# Fitting a nanobody to the copper chaperone CopZ

A surface that mixes oily and charged groups poses a chemical problem: a binder gains by covering the oily ones, but pays for taking water from any charge it cannot pair. The site on this target, the copper chaperone CopZ from Bacteroidota, was such a surface. Valine, isoleucine and leucine lay alongside aspartate and arginine on and around a set of strands, bordered by loops rich in polar residues.

Target sequence: MVEVFITDIQNKTQSERILSTIQNENVELKINLDLNETNFSFPCGHTILRVEGDKINSDKILVSVRKQGFKCEILEDKICKPTEKL

Starting nanobody: QVQLQESGGGLVQPGGSLRLSCAASGSVSRYNAMGWYRQVPGKERELVATILGRHLINFADSARGRFTISRGNAKNTVYLQMNNLKPEDTAVYYCWSKDYAYGRPGTWGQGTQVTVSS

Numbering runs sequentially along each chain and follows no antibody scheme. All structures and binding effects here came from computation, not measurement. Each candidate was built on the running best, initially the starting nanobody, and its edits were carried forward only if it took that place.

## 1. L56D

The binder's Leu56, in CDR2, lay against the target's Ile6 and His46. Here L56D lowered predicted binding. The candidate could not be placed reliably on the target, leaving no new contacts to inspect. A charge beside an isoleucine probably cost too much in lost hydration.

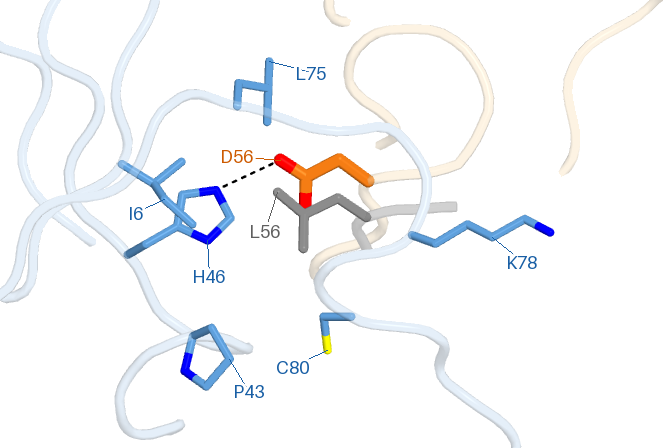
L56D near the target's Ile6, His46 and Leu75, with the old side chain gray, the new one orange and target residues blue. In every panel, a dashed line is a polar contact in that particular model; the text follows the consensus of the predictions, so the two can differ.

## 2. Y31D

In CDR1, the binder's Tyr31 covered the target's Val2, Val4 and Leu75. With the running best as the baseline, Y31D lowered predicted affinity. No trustworthy arrangement of the complex emerged. A short, charged aspartate was presumably a poor substitute for a ring on this hydrophobic patch.

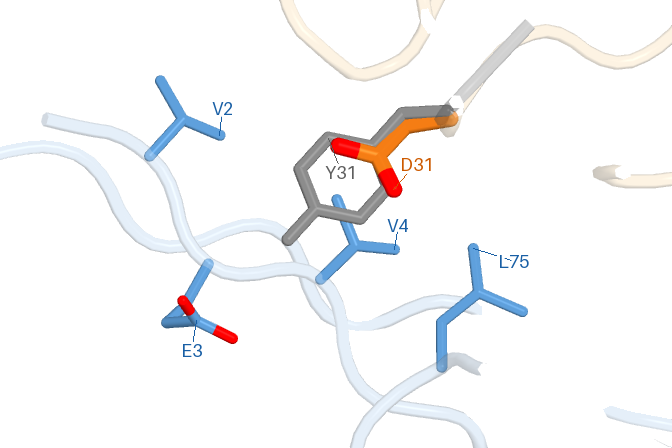
Y31D beside the target's Val2, Val4 and Leu75.

## 3. G103W

The binder's Gly103, in CDR3, only grazed the target's Arg50. The computed effect of G103W on binding was a large improvement, and the candidate became the running best.

Trp103 spread across the target's Asn32, Asp34 and Arg50. Elsewhere, the binder's Tyr31 gained a hydrogen bond to the target's Val2 backbone, while the binder's Tyr102 lost its backbone bond to Arg50. The indole probably helped by covering unused surface, and such rings lie favorably against arginine's flat, positive end.

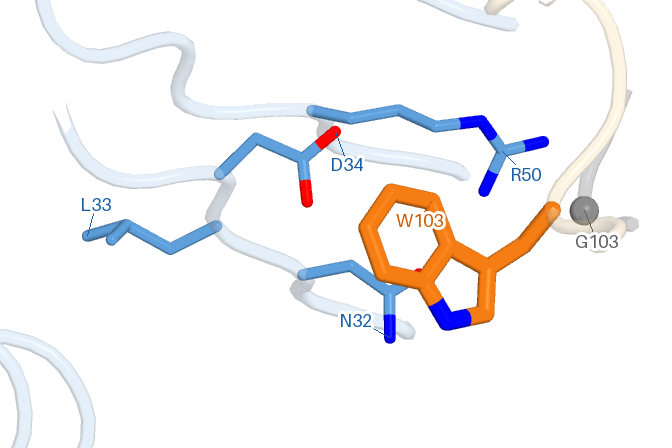
G103W with the target's Asn32, Asp34 and Arg50.

## 4. N58S/Y100K

The binder's Asn58, in CDR2, touched the target's Thr38 and His46. Its Tyr100, in CDR3, hydrogen-bonded to the target's Asp34, rested on Asp34 and Ile48, and made a backbone hydrogen bond to Arg50. N58S/Y100K versus the running best, in predicted binding: a large advantage to the running best.

The binding geometry was left uncertain. Lysine could in principle pair with Asp34, but offered no ring for Ile48 and brought positive charge near Arg50. Its share of the loss could not be separated from serine's.

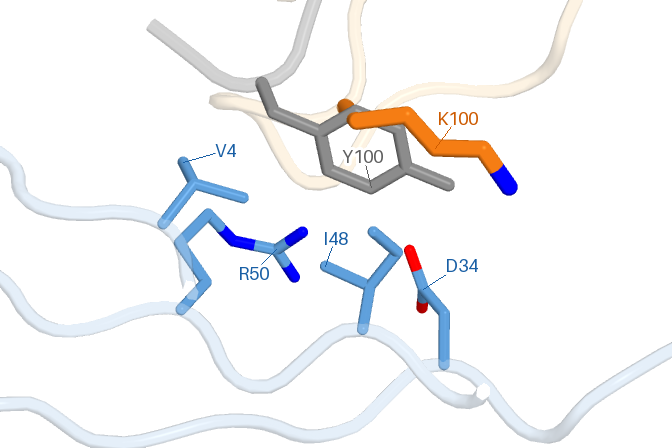
Y100K near the target's Asp34, Ile48 and Arg50.

## 5. N58I

This edit replaced only the binder's Asn58, which touched the target's Thr38 and His46. I'd call N58I a loser for predicted binding. Ile58 kept the His46 contact but lost Thr38, suggesting that a branched hydrocarbon suited this polar loop less well than an amide.

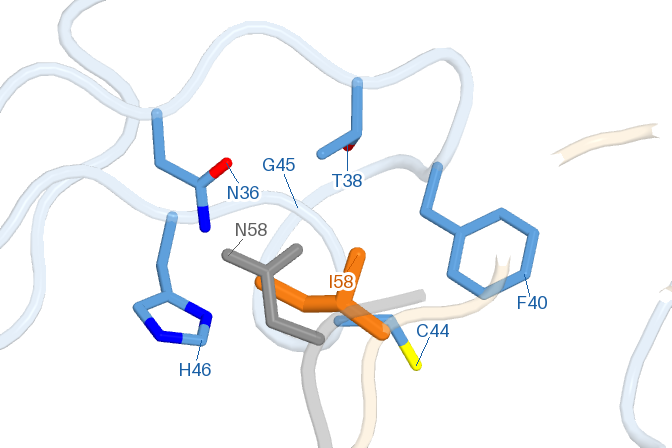
N58I among the target's Thr38, Cys44 and His46.

## 6. Y31W/Y100N

The binder's Tyr31 covered the target's Val2, Val4 and Leu75 and bonded to the Val2 backbone, while its Tyr100 engaged Asp34, Ile48 and Arg50. Here Y31W/Y100N sharply lowered predicted binding. The complex could not be modelled with confidence. One ring had grown and another had gone, and this candidate alone could not show which mattered.

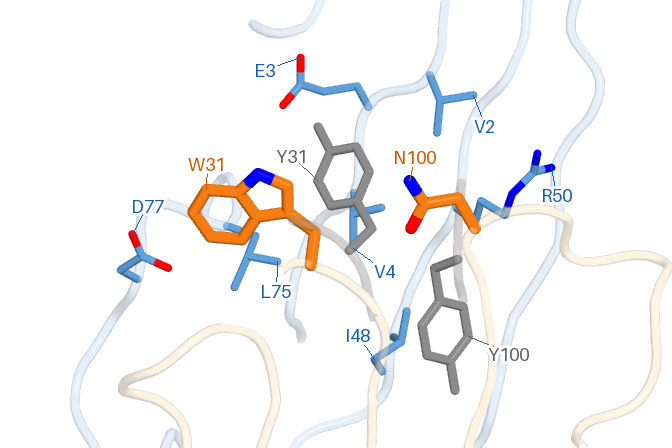
Y31W/Y100N laid onto the earlier design's pose, near the target's Val2, Val4, Ile48 and Arg50.

## 7. Y100N

This candidate changed only the binder's Tyr100, the partner of the target's Asp34, Ile48 and Arg50. With the running best as the baseline, Y100N greatly lowered predicted affinity.

Again no dependable placement was found. Asparagine can hydrogen-bond, but was probably too short to reach Asp34 while covering Ile48. This edit sufficed to explain the previous result, leaving Y31W unjudged.

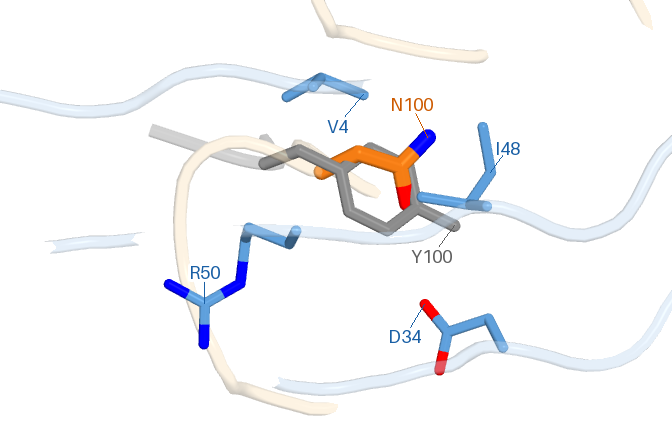
Y100N near the target's Val4, Asp34, Ile48 and Arg50.

## 8. W103R

The binder's Trp103 lay across the target's Asn32, Asp34 and Arg50. The computed effect of W103R on binding was a large reduction. The candidate settled into no clear position. Although Asp34 offered an opposite charge, losing the ring and setting a positive group beside Arg50 probably outweighed that attraction.

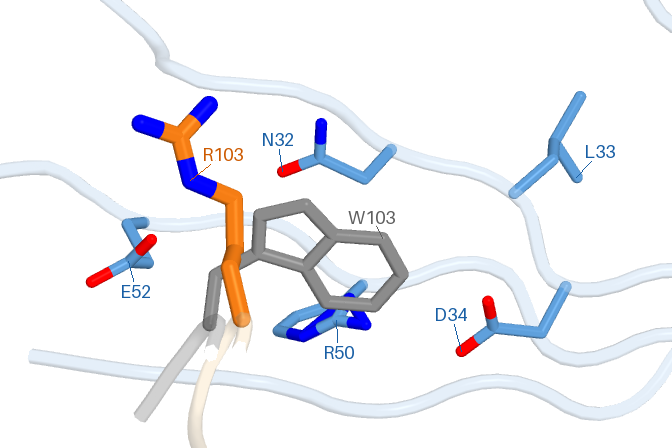
W103R beside the target's Asn32, Asp34 and Arg50.

## 9. L56K/Y100F

The binder's Leu56 touched the target's Ile6 and His46, and its Tyr100 rested on Ile48 while hydrogen-bonding to Asp34 and Arg50. L56K/Y100F versus the running best, in predicted binding: a wide margin for the running best.

No reliable complex resulted. Phenylalanine lacked the hydroxyl available to Asp34, and lysine put a charge near Ile6. Either could have been responsible, so this did not prove the hydroxyl essential.

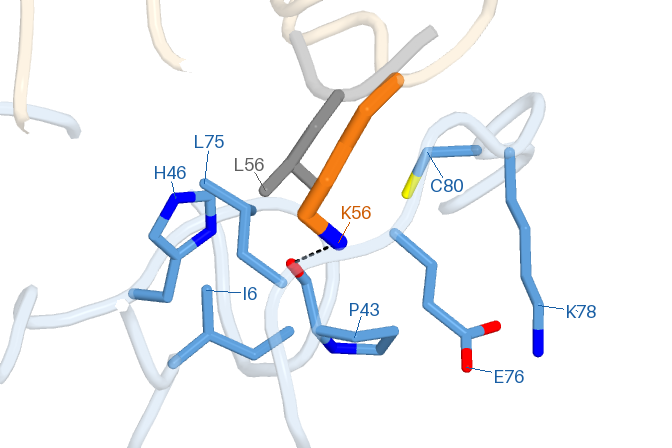
L56K near the target's Ile6, Pro43 and His46.

## 10. N58D

The binder's Asn58 sat against the target's Thr38 and His46. I'd call N58D about neutral for predicted binding, and it was not carried forward.

Asp58 hydrogen-bonded to Thr38 but left His46, and the binder's Leu56 picked up the target's Cys80. The gains may have just offset the lost contact and the cost of partly dehydrating a charge.

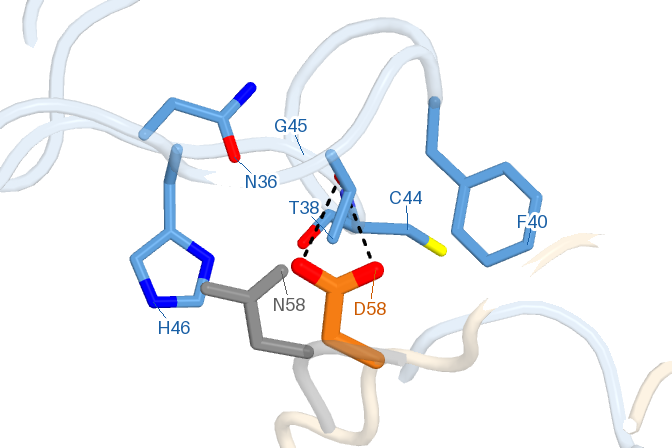
N58D with the target's Thr38, Cys44 and His46.

## 11. Y100W

The binder's Tyr100 hydrogen-bonded to the target's Asp34, covered Ile48 and held Arg50 through its backbone. Here Y100W lowered predicted binding steeply.

Trp100 kept the surface contacts and backbone bond, but not the hydrogen bond to Asp34. That aspartate also lost its salt bridge with the binder's Lys98 and its contact with Trp103. The larger ring apparently disturbed a whole network, so aromatic character alone was not enough.

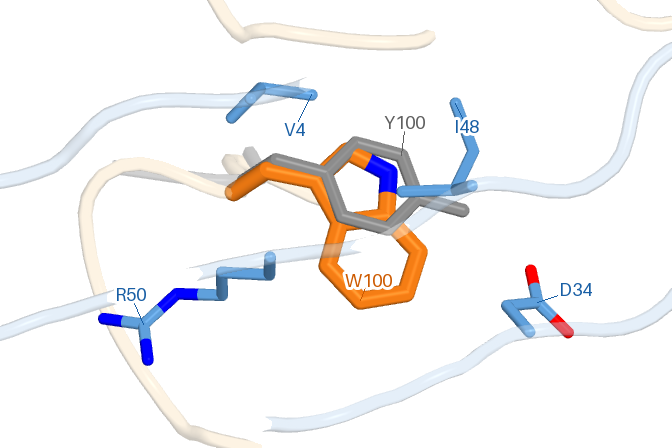
Y100W against the target's Asp34, Ile48 and Arg50.

## 12. A33K/H55N

The binder's Ala33, in CDR1, had no consistent partner. Its His55, in CDR2, touched the target's Ile79 and shared a backbone hydrogen bond with Cys80. With the running best as the baseline, A33K/H55N raised predicted affinity, and both edits were carried forward.

Lys33 brushed the target's His46, while Asn55 kept Ile79 but lost the Cys80 bond. The binder's Asn58 gained a hydrogen bond to the target's Cys44 backbone, and its Leu52 left Ile48. These mixed changes did not clearly explain the gain, and neither edit could be credited alone.

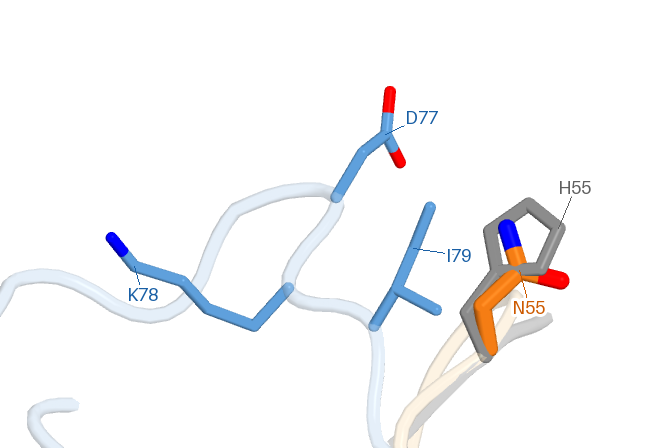
H55N beside the target's Asp77, Lys78 and Ile79.

## 13. R54N/L56N

In CDR2, the binder's Arg54 formed a salt bridge with the target's Asp77, and its Leu56 touched Ile6, Pro43 and His46. The computed effect of R54N/L56N on binding was roughly neutral, so the running best stayed.

Asn54 found no lasting partner, and Asn56 shifted to the target's Leu75. The binder's Leu52 regained Ile48 and its Tyr100 lay against Arg50, while its Asn58 lost the Cys44 bond. These shifts may have balanced out. In this pairing, at least, position 56 tolerated an uncharged polar group.

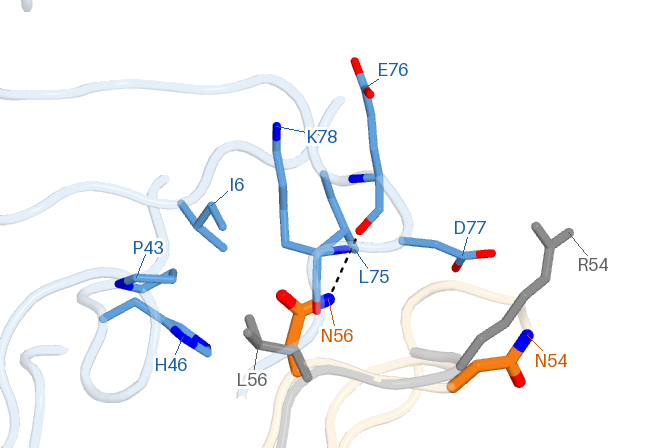
R54N/L56N near the target's Ile6, His46, Leu75 and Asp77.

## 14. W103Y

The binder's Trp103 covered the target's Asn32, Asp34 and Arg50. W103Y versus the running best, in predicted binding: advantage to the running best. Tyr103 rested on the target's Lys30 and Asn32, away from Asp34 and Arg50. A single ring seemed unable to span what the indole had.

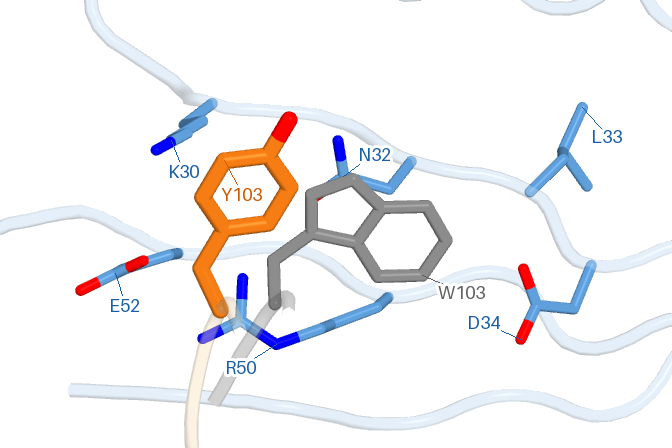
W103Y with the target's Lys30, Asn32, Asp34 and Arg50.

## 15. I57T/Y100R

The binder's Ile57, in CDR2, lightly touched the target's Cys44 and Cys80, while its Tyr100 engaged Asp34, Ile48 and Arg50. I'd call I57T/Y100R a heavy loser for predicted binding.

Its position on the target was unresolved. Losing Tyr100 was the likelier cause, given the earlier single edits there, but I57T was never tested alone.

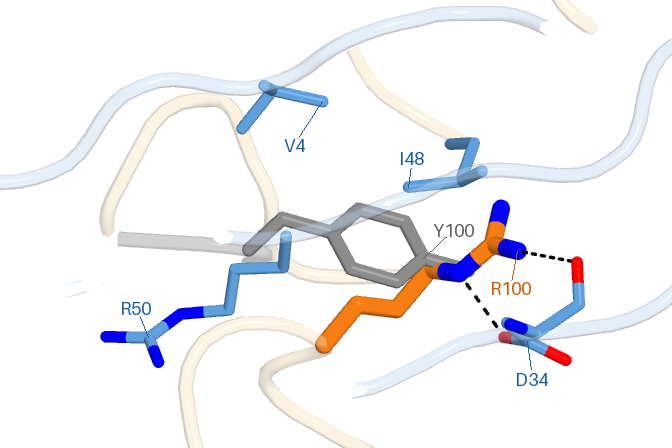
Y100R near the target's Asp34, Ile48 and Arg50.

## 16. W103S

This edit put a small hydroxyl side chain where the binder's Trp103 had covered the target's Asn32, Asp34 and Arg50. Here W103S lowered predicted binding.

Ser103 only skimmed the target's Lys30 and Arg50. The binder's Leu52 regained Ile48, but its Tyr31 lost the bond to Val2. Like the original glycine, serine was probably too small to cover this surface.

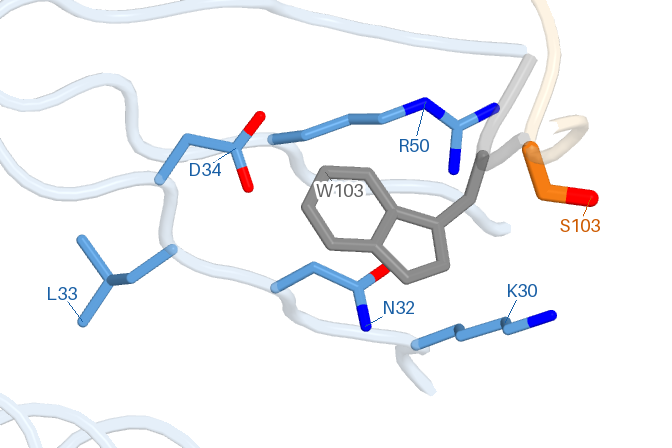
W103S near the target's Lys30, Asn32 and Arg50.

## 17. A101G/W103F

In CDR3, the binder's Ala101 made a backbone hydrogen bond to the target's Arg50, and its Trp103 lay over Asn32, Asp34 and Arg50. With the running best as the baseline, A101G/W103F greatly lowered predicted affinity.

Gly101 kept the backbone bond, while Phe103, like tyrosine before it, touched the target's Lys30 and Asn32. Glycine may also have loosened the loop, though the two effects could not be separated.

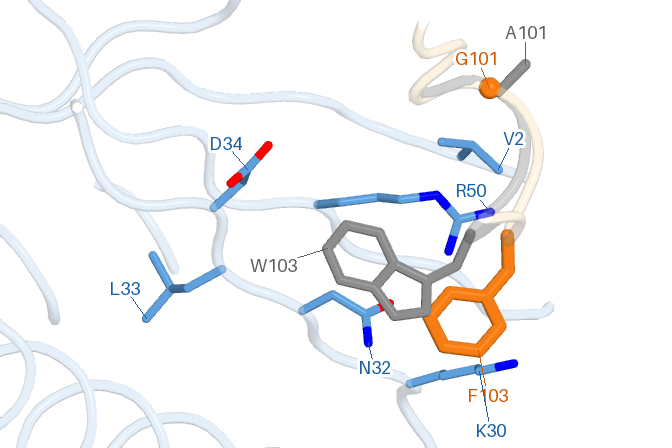
A101G/W103F with the target's Lys30, Asn32 and Arg50.

## 18. N58D

The binder's Asn58, now in a design carrying Lys33 and Asn55, hydrogen-bonded to the target's Cys44 backbone. The computed effect of N58D on binding was an improvement, and the candidate became the running best.

Asp58 gave up that bond, hydrogen-bonded to the target's Thr38, and touched both Thr38 and Cys44. The same edit had been neutral in candidate 10, so its value depended on context. Perhaps the binder's Lys33, which now hydrogen-bonded to the target's His46, made a negative charge easier to accommodate.

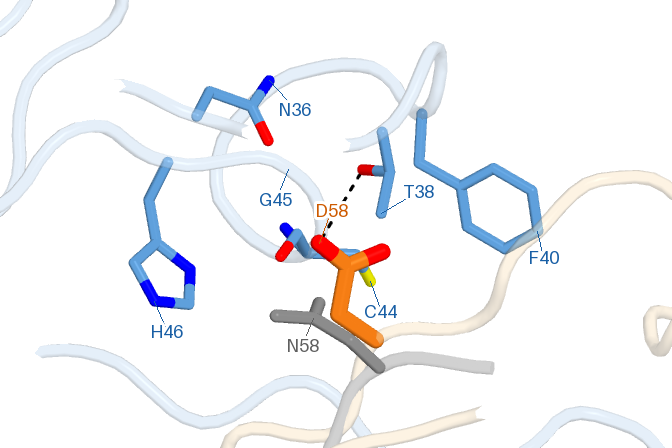
N58D among the target's Thr38, Cys44 and His46.

## The resulting design

The best design overall carried A33K/H55N/N58D/G103W. It was predicted to bind far better than the start, with moderate confidence in the modelled interface.

Final nanobody: QVQLQESGGGLVQPGGSLRLSCAASGSVSRYNKMGWYRQVPGKERELVATILGRNLIDFADSARGRFTISRGNAKNTVYLQMNNLKPEDTAVYYCWSKDYAYWRPGTWGQGTQVTVSS

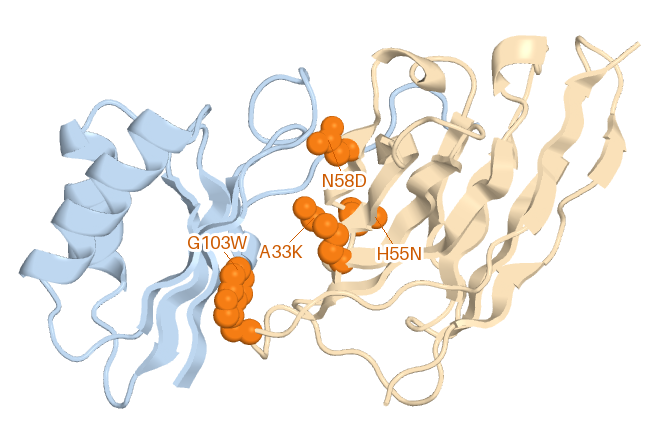
The whole final complex, with the target pale blue, the binder pale orange and side chains that differ from the start as orange spheres.

## What this target wants

The predictions favored a precise CDR3 fit around the target's Asp34, Ile48 and Arg50. The binder's position 100 needed tyrosine, apparently for both ring shape and hydrogen bonding, and every candidate that replaced it fared far worse. Position 103 favored tryptophan's broad ring over smaller or positive side chains. The binder's Lys98 salt bridge to Asp34 and its backbone bonds to Arg50 completed this network.

Elsewhere, the predictions favored keeping the binder's Tyr31 over the target's Val2, Val4 and Leu75, and an uncharged residue such as leucine at binder position 56. Position 58 preferred a small polar group, with aspartate best once Lys33 and Asn55, supported only as a pair, were present.

The changes to avoid, on these predictions, were aspartate at binder positions 31 or 56, isoleucine at 58, arginine at 103, and any loss of Tyr100.